# Refining a minibinder against an Aphanomyces oligopeptidase A domain protein

The target is an oligopeptidase A N-terminal domain-containing protein from Aphanomyces.

Target sequence: MVVNPLTRCLEDYSLPPFATLRVSDIVPAVRAAIAEMALDVNAIEDDLSDPDADISWATVMDRLEIIDDPVNRLWRIVIHLSSVADSPELRLAQSEVQAEVLTIQSRRAQSVPVFRAMQRLRASPILDATLNGVALNDTDKATFNAIHVKLKELVYAA

Starting binder: MKSEAEEKMEKILDEYLKYYEELLEINKDGDDDSDVSVEIKQKILEKMFGLSDMLRLYRKIYNS

Co-folded model of the target and the binder:
Amino acid sequence: MVVNPLTRCLEDYSLPPFATLRVSDIVPAVRAAIAEMALDVNAIEDDLSDPDADISWATVMDRLEIIDDPVNRLWRIVIHLSSVADSPELRLAQSEVQAEVLTIQSRRAQSVPVFRAMQRLRASPILDATLNGVALNDTDKATFNAIHVKLKELVYAA
Amino acid sequence: MKSEAEEKMEKILDEYLKYYEELLEINKDGDDDSDVSVEIKQKILEKMFGLSDMLRLYRKIYNS
């Protein structure tokens, strides 16, 4: 079933098995994730280009999360490996696919049908209904605020 | 009606769409492979990526 340990950790939402991970696993796993993402981007663009498309947080934002996740998680693993276990072989593997990762991420981030769907979502009361959930308890509020502050620092520290 | 969290999410989505629009403007005449252009796109993508992560975390909290 699992040929590449990086593919397995994506399916299991588990930490990578660093002890068994080989640098030779990186390029095939990243390329497989890119190919799948390209197909999924094609599909969502087709769906959202339909004038009768159902526009909601689920059909746009939640679906995009699913599309983005494999490439994003794999790339974060590669970046982590370069910080803790750097090697010439790892740098070569990373450089081999880095442009390909940027290309698919750019393509997804430049999708006009997705942009228009997000504009419709933001302009609609649907956003309010989607976000009106059960009030956060005190623990969830604290976790939420800590994550928000950290991510804001990462986004705006450039 | 809106909670503080919902207002933050709306602001995050607004900022995300601002960067999205910038990226579309950069590429409206086709791709430019210069090192400067690639660096600018990469910085915009990093900001969009972080904003998208914030939105995903907010969504998961509301759905839990």

All structures and effects described here are computed, not measured by experiment.

## Trial 1: Glu15 to Ser, Leu23 to Met, Arg59 to Lys

With binder Glu15 to Ser, Leu23 to Met and Arg59 to Lys, predicted binding holds steady. Position 15 hardly participates, and Met23 keeps leucine's contacts with target Ala109 and Gln110. Lys59, positive like arginine, preserves the salt bridge to target Asp62. The starting design remains the parent, the design on which the next trial builds.

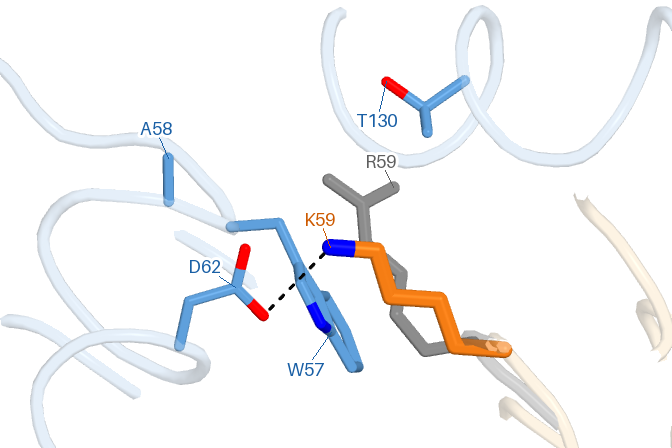
Arg59 to Lys near target Trp57 and Asp62, with the old side chain gray, the new one orange and target residues blue. Throughout, dashed lines are the polar contacts of just the one model drawn; the description keeps to bonds found in a majority of the models.

## Trial 2: Leu45 to Met, Phe49 to Gln

As a result of Leu45 to Met and Phe49 to Gln, predicted affinity increases. On the binder's second helix, flexible Met45 retains target Gln105 and Ser106 and also reaches Ala109. Gln49 only grazes target Asn72, where phenylalanine rested, and may suit those polar surroundings better. Either replacement could be responsible, and both enter the parent.

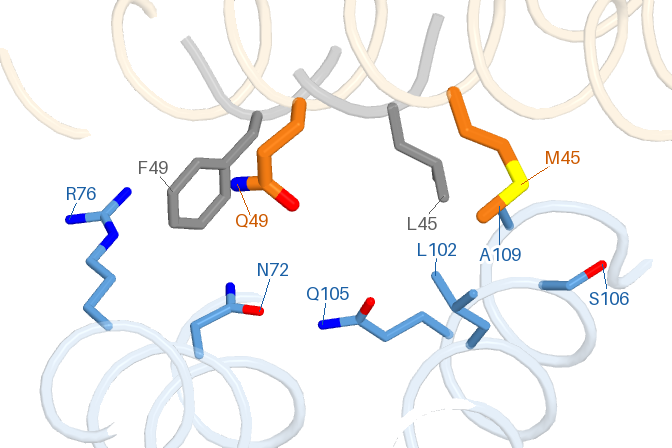
Leu45 to Met and Phe49 to Gln beside target Asn72, Gln105, Ser106 and Ala109.

## Trial 3: Asn27 to Asp, Arg56 to Ala, Tyr58 to Phe

Versus the parent, the variant with Asn27 to Asp, Arg56 to Ala and Tyr58 to Phe is predicted to bind about equally well. Asp27 still hydrogen-bonds to target Gln110, Ala56 still meets target Glu65, and Phe58 lies against target Phe144 without needing a hydroxyl. The parent stays.

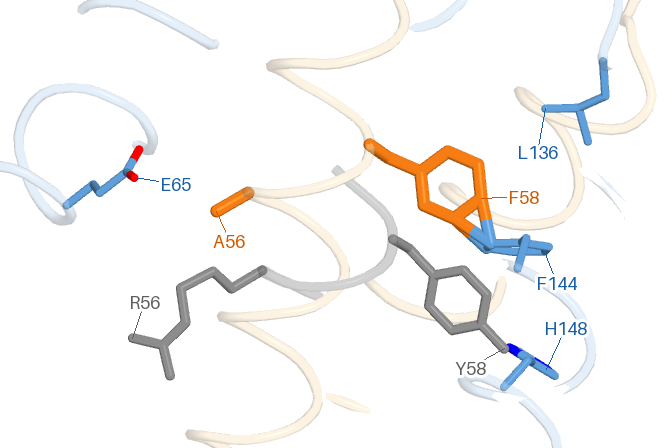
Tyr58 to Phe and Arg56 to Ala near target Phe144 and Glu65.

## Trial 4: Leu17 to Ala, Gln42 to Asn, Leu57 to Ile

With Leu17 to Ala, Gln42 to Asn and Leu57 to Ile, predicted binding weakens sharply, and no reliable bound arrangement emerges. In the parent, positions 42 and 57 only brush the target, whereas Leu17 in the first helix nestles against target Phe115, Met118, Gln119 and Arg122. Losing that hydrophobic bulk is the likeliest cause.

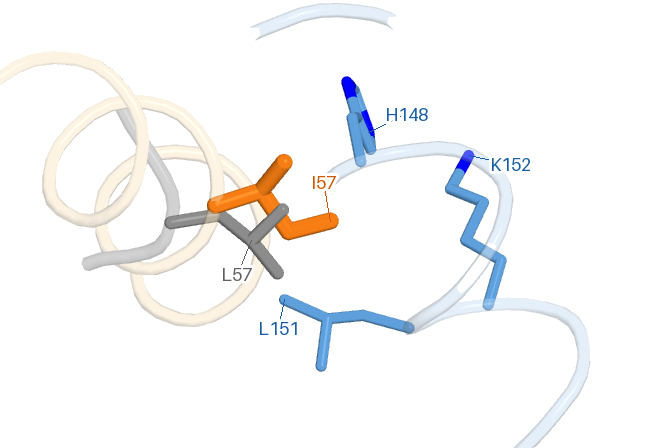
Leu57 to Ile, overlaid on the parent's pose near target His148 and Leu151.

## Trial 5: Tyr20 to Gln, Leu23 to Phe

After Tyr20 to Gln and Leu23 to Phe, predicted affinity holds. Tyr20 spans target Ala109, Gln110, Ser111, Val114, Phe115 and Met118, hydrogen-bonding to the backbone of Ser111 and Phe115. Glutamine keeps only the Phe115 contact. The larger Phe23 adds target Ser106 and may compensate, but neither replacement is kept.

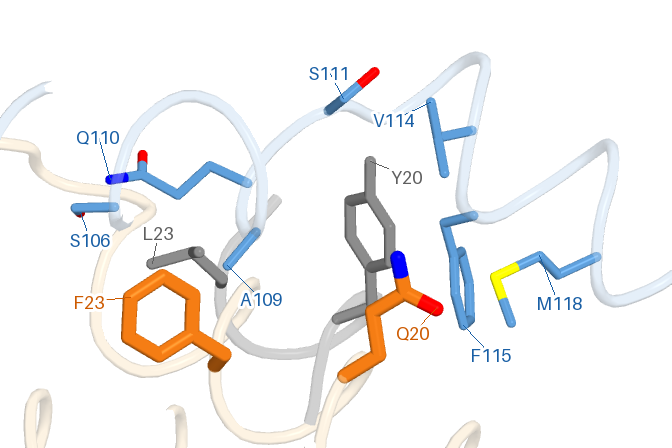
Tyr20 to Gln and Leu23 to Phe along target Ser106, Ala109, Gln110 and Phe115.

## Trial 6: Asp14 to Ser, Arg59 to Met

Against the parent, the Asp14 to Ser, Arg59 to Met variant is predicted to be the weaker binder. Ser14 reduces a salt bridge with target Arg122 to a hydrogen bond, and uncharged Met59 touches target Trp57 but cannot pair with Asp62. The binder shifts, plausibly because these charge pairs are lost together.

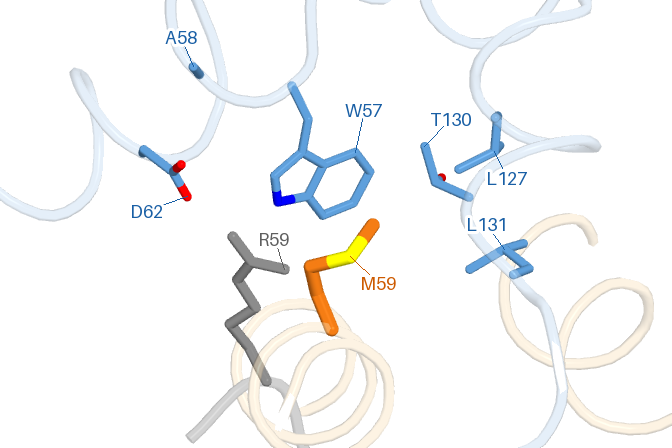
Arg59 to Met beside target Trp57 and Asp62.

## Trial 7: Glu21 to Arg, Leu24 to Val

With Glu21 to Arg and Leu24 to Val, modelled binding is essentially unchanged. Position 21 leans on target Phe115 with either charge, suggesting that the side chain's carbon stem is what counts. Val24 stays hydrophobic beside Phe115, trading target Gln110 for Val112. The parent is retained.

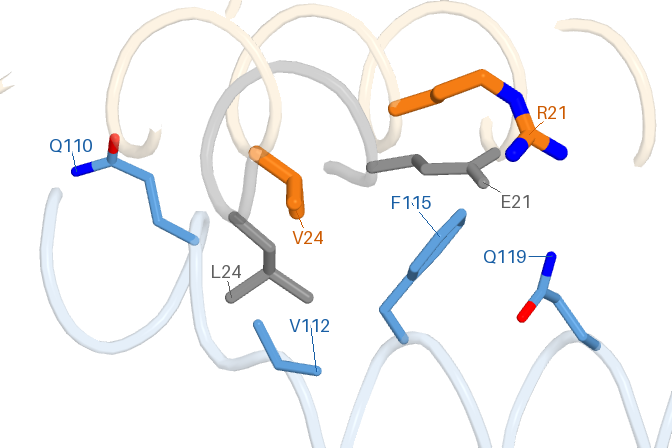
Glu21 to Arg and Leu24 to Val around target Gln110, Val112 and Phe115.

## Trial 8: Glu6 to Trp, Leu23 to Gln, Tyr58 to Val

As a result of Glu6 to Trp, Leu23 to Gln and Tyr58 to Val, predicted affinity falls steeply, leaving no dependable model of the complex. The parent's Glu6 rests on target Leu131, Leu23 on Ala109 and Gln110, and Tyr58 on Phe144. Added bulk, added polarity and a lost ring could each contribute.

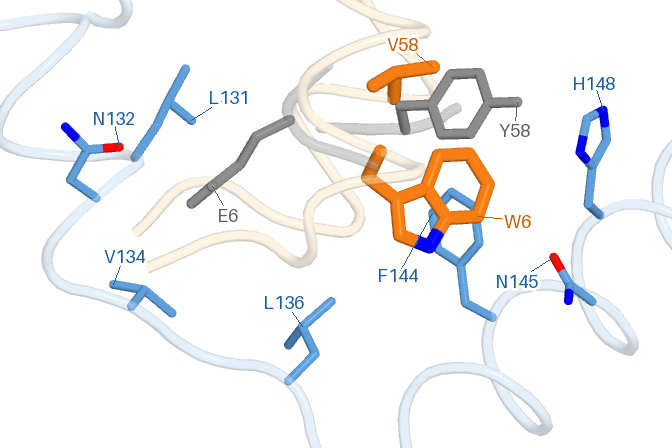
Glu6 to Trp and Tyr58 to Val, overlaid on the parent's pose near target Leu131 and Phe144.

## Trial 9: Glu6 to Val, Leu17 to Trp

Versus the parent, the Glu6 to Val, Leu17 to Trp variant is predicted to bind far more weakly, and its placement is uncertain. Tryptophan may be too large for leucine's space by target Phe115 and Met118. Valine, which is short and less suited to helices, could also disturb the contact with target Leu131.

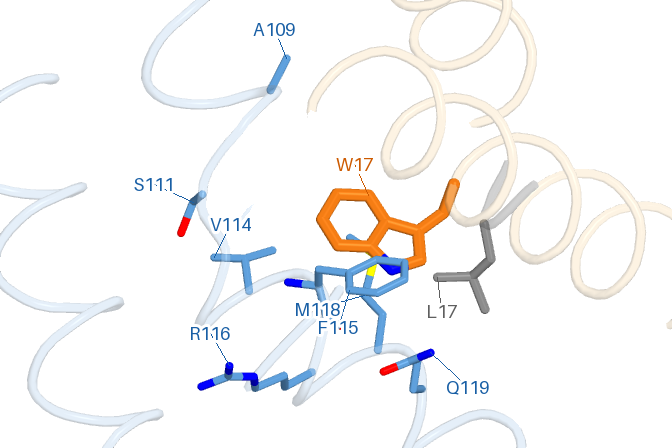
Leu17 to Trp, overlaid on the parent's pose beside target Phe115 and Met118.

## Trial 10: Glu6 to Asp, Tyr20 to Trp

With Glu6 to Asp and Tyr20 to Trp, predicted binding weakens greatly. The shorter Asp6 scarcely reaches target Leu131. Trp20 still meets target Val114, Phe115 and Met118, but exchanges tyrosine's backbone hydrogen bonds for one to Ala109. A larger ring does not guarantee a better fit, though either replacement may be at fault.

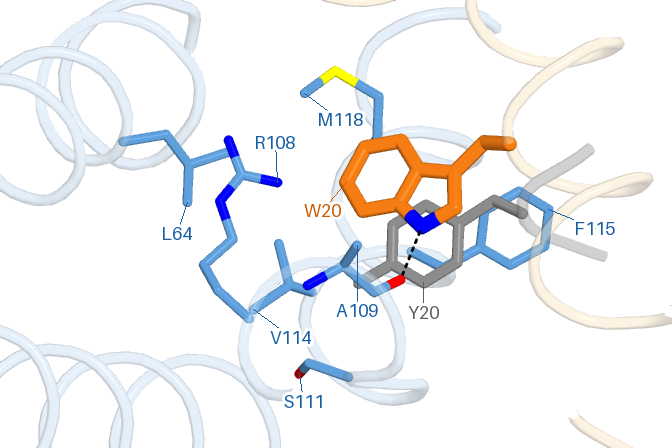
Tyr20 to Trp among target Ala109, Val114, Phe115 and Met118.

## Trial 11: Ala5 to Leu, Tyr58 to Phe

After Ala5 to Leu and Tyr58 to Phe, computed affinity stays level. Where alanine has no lasting contact, Leu5 reaches target Phe144, Ile147, His148 and Leu151, while Phe58 moves from target Phe144 to Ile147. Why the extra hydrophobic contact brings no gain is unclear, and the parent stands.

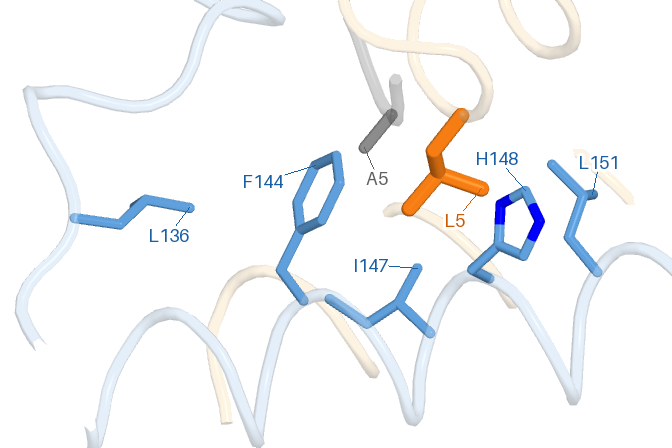
Ala5 to Leu beside target Phe144, Ile147, His148 and Leu151.

## Trial 12: Tyr20 to Ser, Leu24 to Asp

Compared with the parent, the Tyr20 to Ser, Leu24 to Asp variant is expected to be a much weaker binder. Little Ser20 retains only target Phe115, and charged Asp24 loses that ring and merely skims target Gln110. Together they probably remove too much hydrophobic cover from this patch.

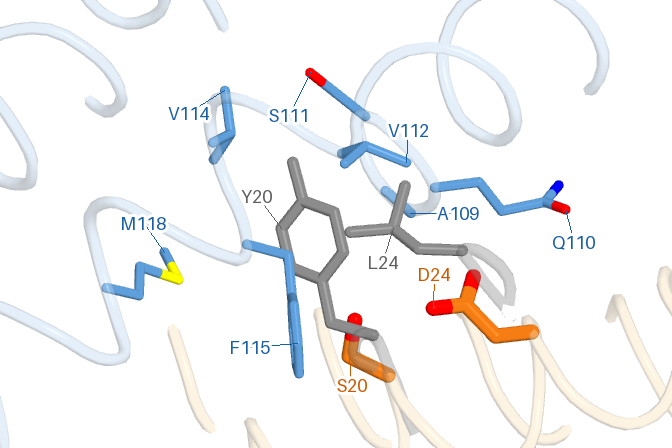
Tyr20 to Ser and Leu24 to Asp facing target Gln110, Phe115 and Met118.

## Trial 13: Tyr20 to Lys, Arg59 to Tyr

With Tyr20 to Lys and Arg59 to Tyr, predicted binding drops markedly. Lys20 hydrogen-bonds to the target backbone, but covers less surface and brings a positive charge near target Arg108, where repulsion is likely. Tyr59 touches target Trp57 and Leu127 but forfeits the Asp62 salt bridge.

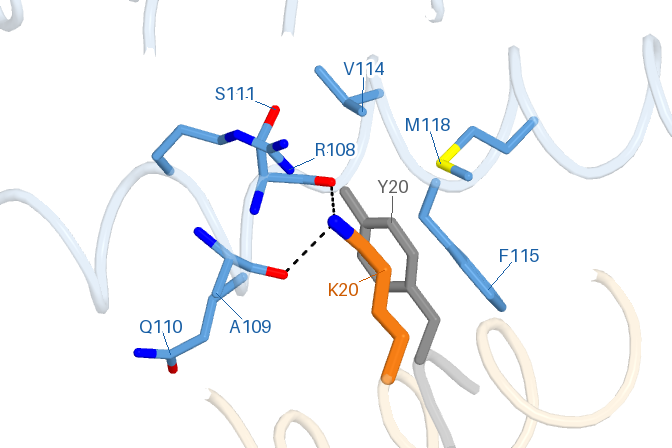
Tyr20 to Lys near target Arg108, Ala109, Ser111 and Phe115.

## Trial 14: Glu10 to Gln, Leu17 to Gln

As a result of Glu10 to Gln and Leu17 to Gln, predicted affinity decreases severely, with no trustworthy binding geometry. Neutralizing Glu10 should ease its repulsion from target Asp128. Suspicion therefore falls on Gln17, whose polar amide replaces a hydrocarbon that lay against target Phe115 and Met118.

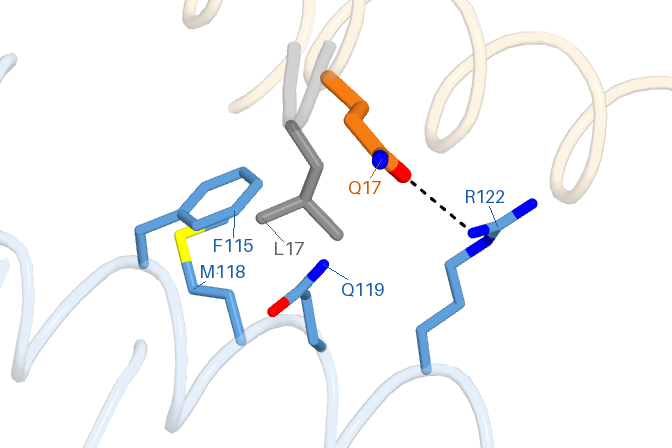
Leu17 to Gln beside target Phe115, Met118, Gln119 and Arg122.

## Trial 15: Met9 to Leu, Tyr20 to Gln, Met54 to Lys

Versus the parent, the variant with Met9 to Leu, Tyr20 to Gln and Met54 to Lys is predicted to bind more weakly. Leu9 loses target Trp57, Lys54 loses target His148, and the binder shifts. Gln20 hydrogen-bonds to the backbone of target Ala109 but again covers less than tyrosine, this time without Phe23 alongside.

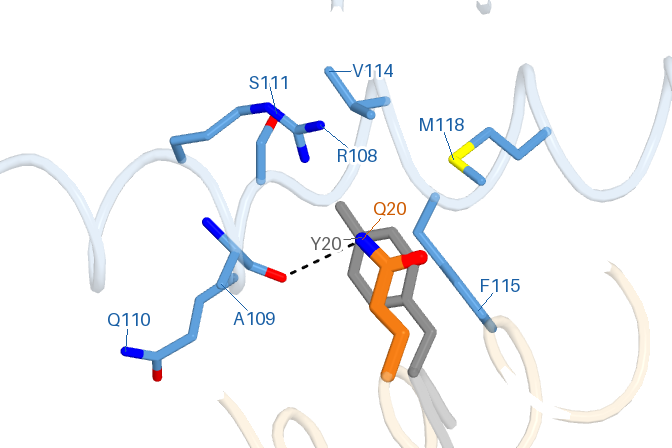
Tyr20 to Gln near target Ala109, Phe115 and Met118.

## Trial 16: Met9 to Ser, Met45 to Val

With Met9 to Ser and Met45 to Val, predicted binding holds steady. Ser9 gives up target Trp57, and Val45 only grazes target Ser106 and Ala109. Neither methionine seems essential, although new hydrogen bonds from binder Tyr16 to target Arg108 and binder Glu22 to target Tyr156 may offset the losses. The parent is unchanged.

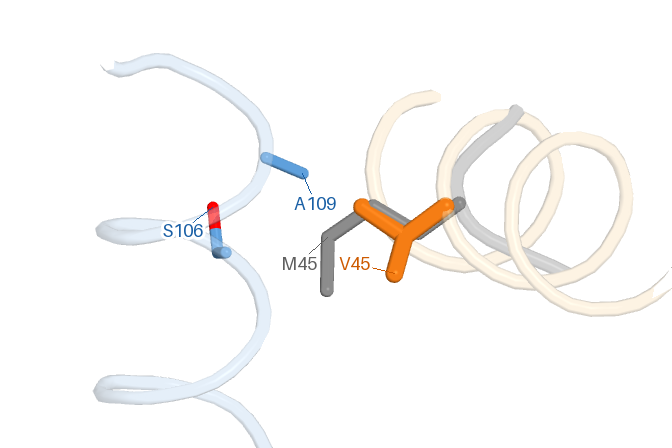
Met45 to Val near target Ser106 and Ala109, with the parent overlaid on the new pose.

## Trial 17: Leu13 to Gln, Leu24 to Tyr, Leu57 to Thr

After Leu13 to Gln, Leu24 to Tyr and Leu57 to Thr, modelled affinity is far lower. Gln13 still meets target Arg122, but Tyr24 loses target Phe115 and Thr57 makes no lasting contact. Binder Tyr20 also loses its hydrogen bond to the Phe115 backbone, suggesting that this patch is disturbed.

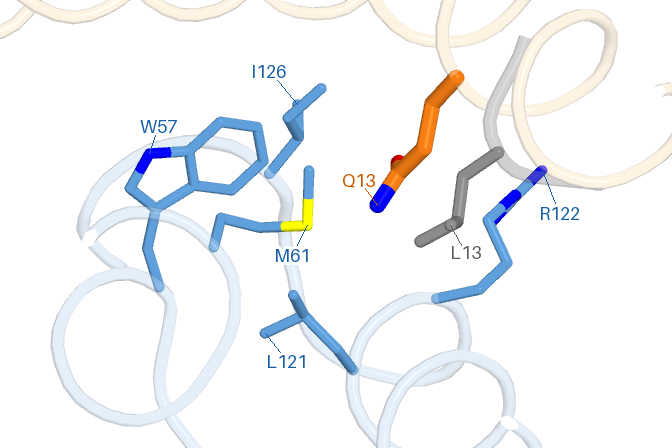
Leu13 to Gln near target Trp57, Met61, Arg122 and Ile126.

## Trial 18: Glu10 to Leu, Leu13 to Tyr, Arg59 to Lys

Against the parent, the variant with Glu10 to Leu, Leu13 to Tyr and Arg59 to Lys is predicted to be the stronger binder. Leu10 removes a negative charge near target Asp128 and adds hydrophobic contact with Leu127 and Leu131. Where Leu13 touched only target Arg122, Tyr13 also reaches Trp57, Met61, Met118 and Leu121, and hydrogen-bonds to the Met118 backbone.

The binder shifts, and its Lys2 pairs with target Asp128. Lys59 leaves target Trp57 and Asp62 for a backbone hydrogen bond with Ala135. Fuller hydrophobic packing probably helps, though no replacement is tested alone. All three enter the parent.

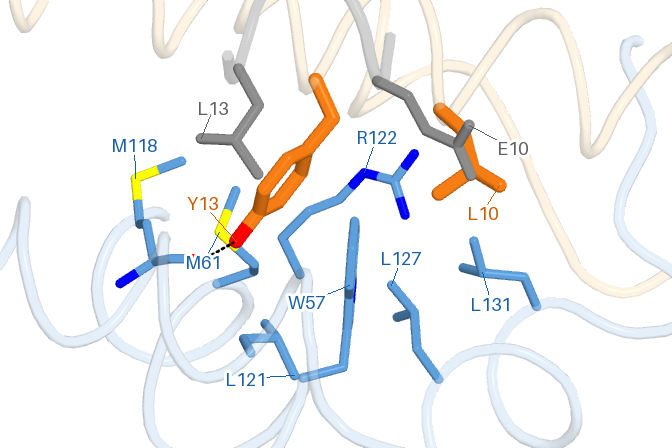
Leu13 to Tyr and Glu10 to Leu among target Trp57, Met61, Met118, Arg122, Leu127 and Leu131.

## Trial 19: Tyr20 to Gln, Met45 to Leu

With Tyr20 to Gln and Met45 to Leu, predicted binding weakens. Gln20 again loses much of tyrosine's reach, including target Val114 and Met118, and Leu45 trades target Ala109 for Gln105. The binder shifts, and its Glu6 loses a hydrogen bond to the target Asn132 backbone and approaches the like charge of Asp128. Both replacements are discarded.

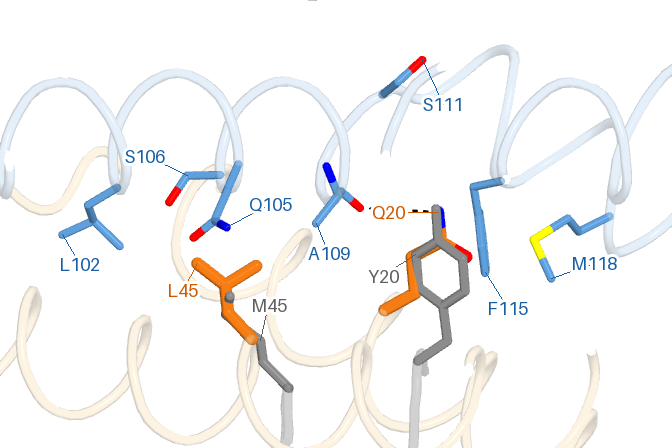
Tyr20 to Gln and Met45 to Leu near target Gln105, Ser106, Ala109 and Phe115.

## The final design

The best design comes from trial 18 and carries Glu10 to Leu, Leu13 to Tyr, Leu45 to Met, Phe49 to Gln and Arg59 to Lys. It is predicted to bind far better than the starting design, with a confidently modelled interface.

Final binder: MKSEAEEKMLKIYDEYLKYYEELLEINKDGDDDSDVSVEIKQKIMEKMQGLSDMLRLYKKIYNS

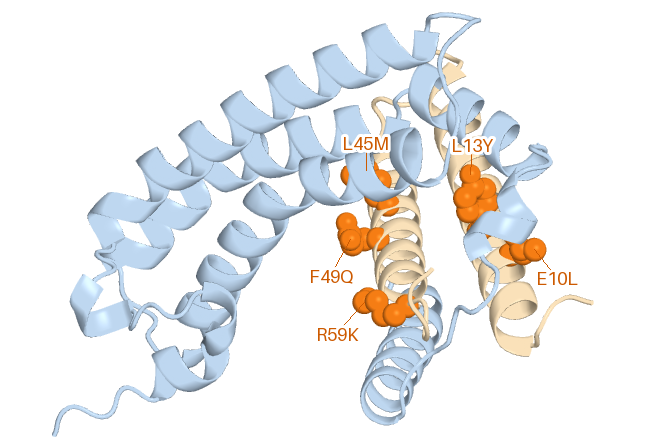
The final complex, with the target pale blue, the binder pale orange and the replaced side chains as orange spheres.

## What this target wants

The predictions favor a hydrophobic face on the binder's first helix: leucine at 10 against target Leu127 and Leu131, tyrosine at 13 by target Trp57 and Met118, and leucine at 17 against target Phe115 and Met118. Tyrosine at 20 combines broad packing with backbone hydrogen bonds, and a compact hydrophobic residue suits 24. Glu6 against target Leu131 and Asp14 paired with target Arg122 appear worth keeping.

Elsewhere, the predictions favor Met45 together with Gln49, though valine is tolerated at 45, and an aromatic ring at 58 near target Phe144. Lysine suits 59, whose salt bridge is dispensable in the final pose. Binder positions 15, 21 and 27 appear more forgiving.

The predictions disfavor changing the size or polarity of Leu17, replacing Glu6, or placing aspartate or tyrosine at 24. They also argue against giving up Tyr20, particularly for a positive charge near target Arg108; its loss is tolerated only alongside Phe23. Because every trial combines replacements, these preferences for individual positions remain inferences.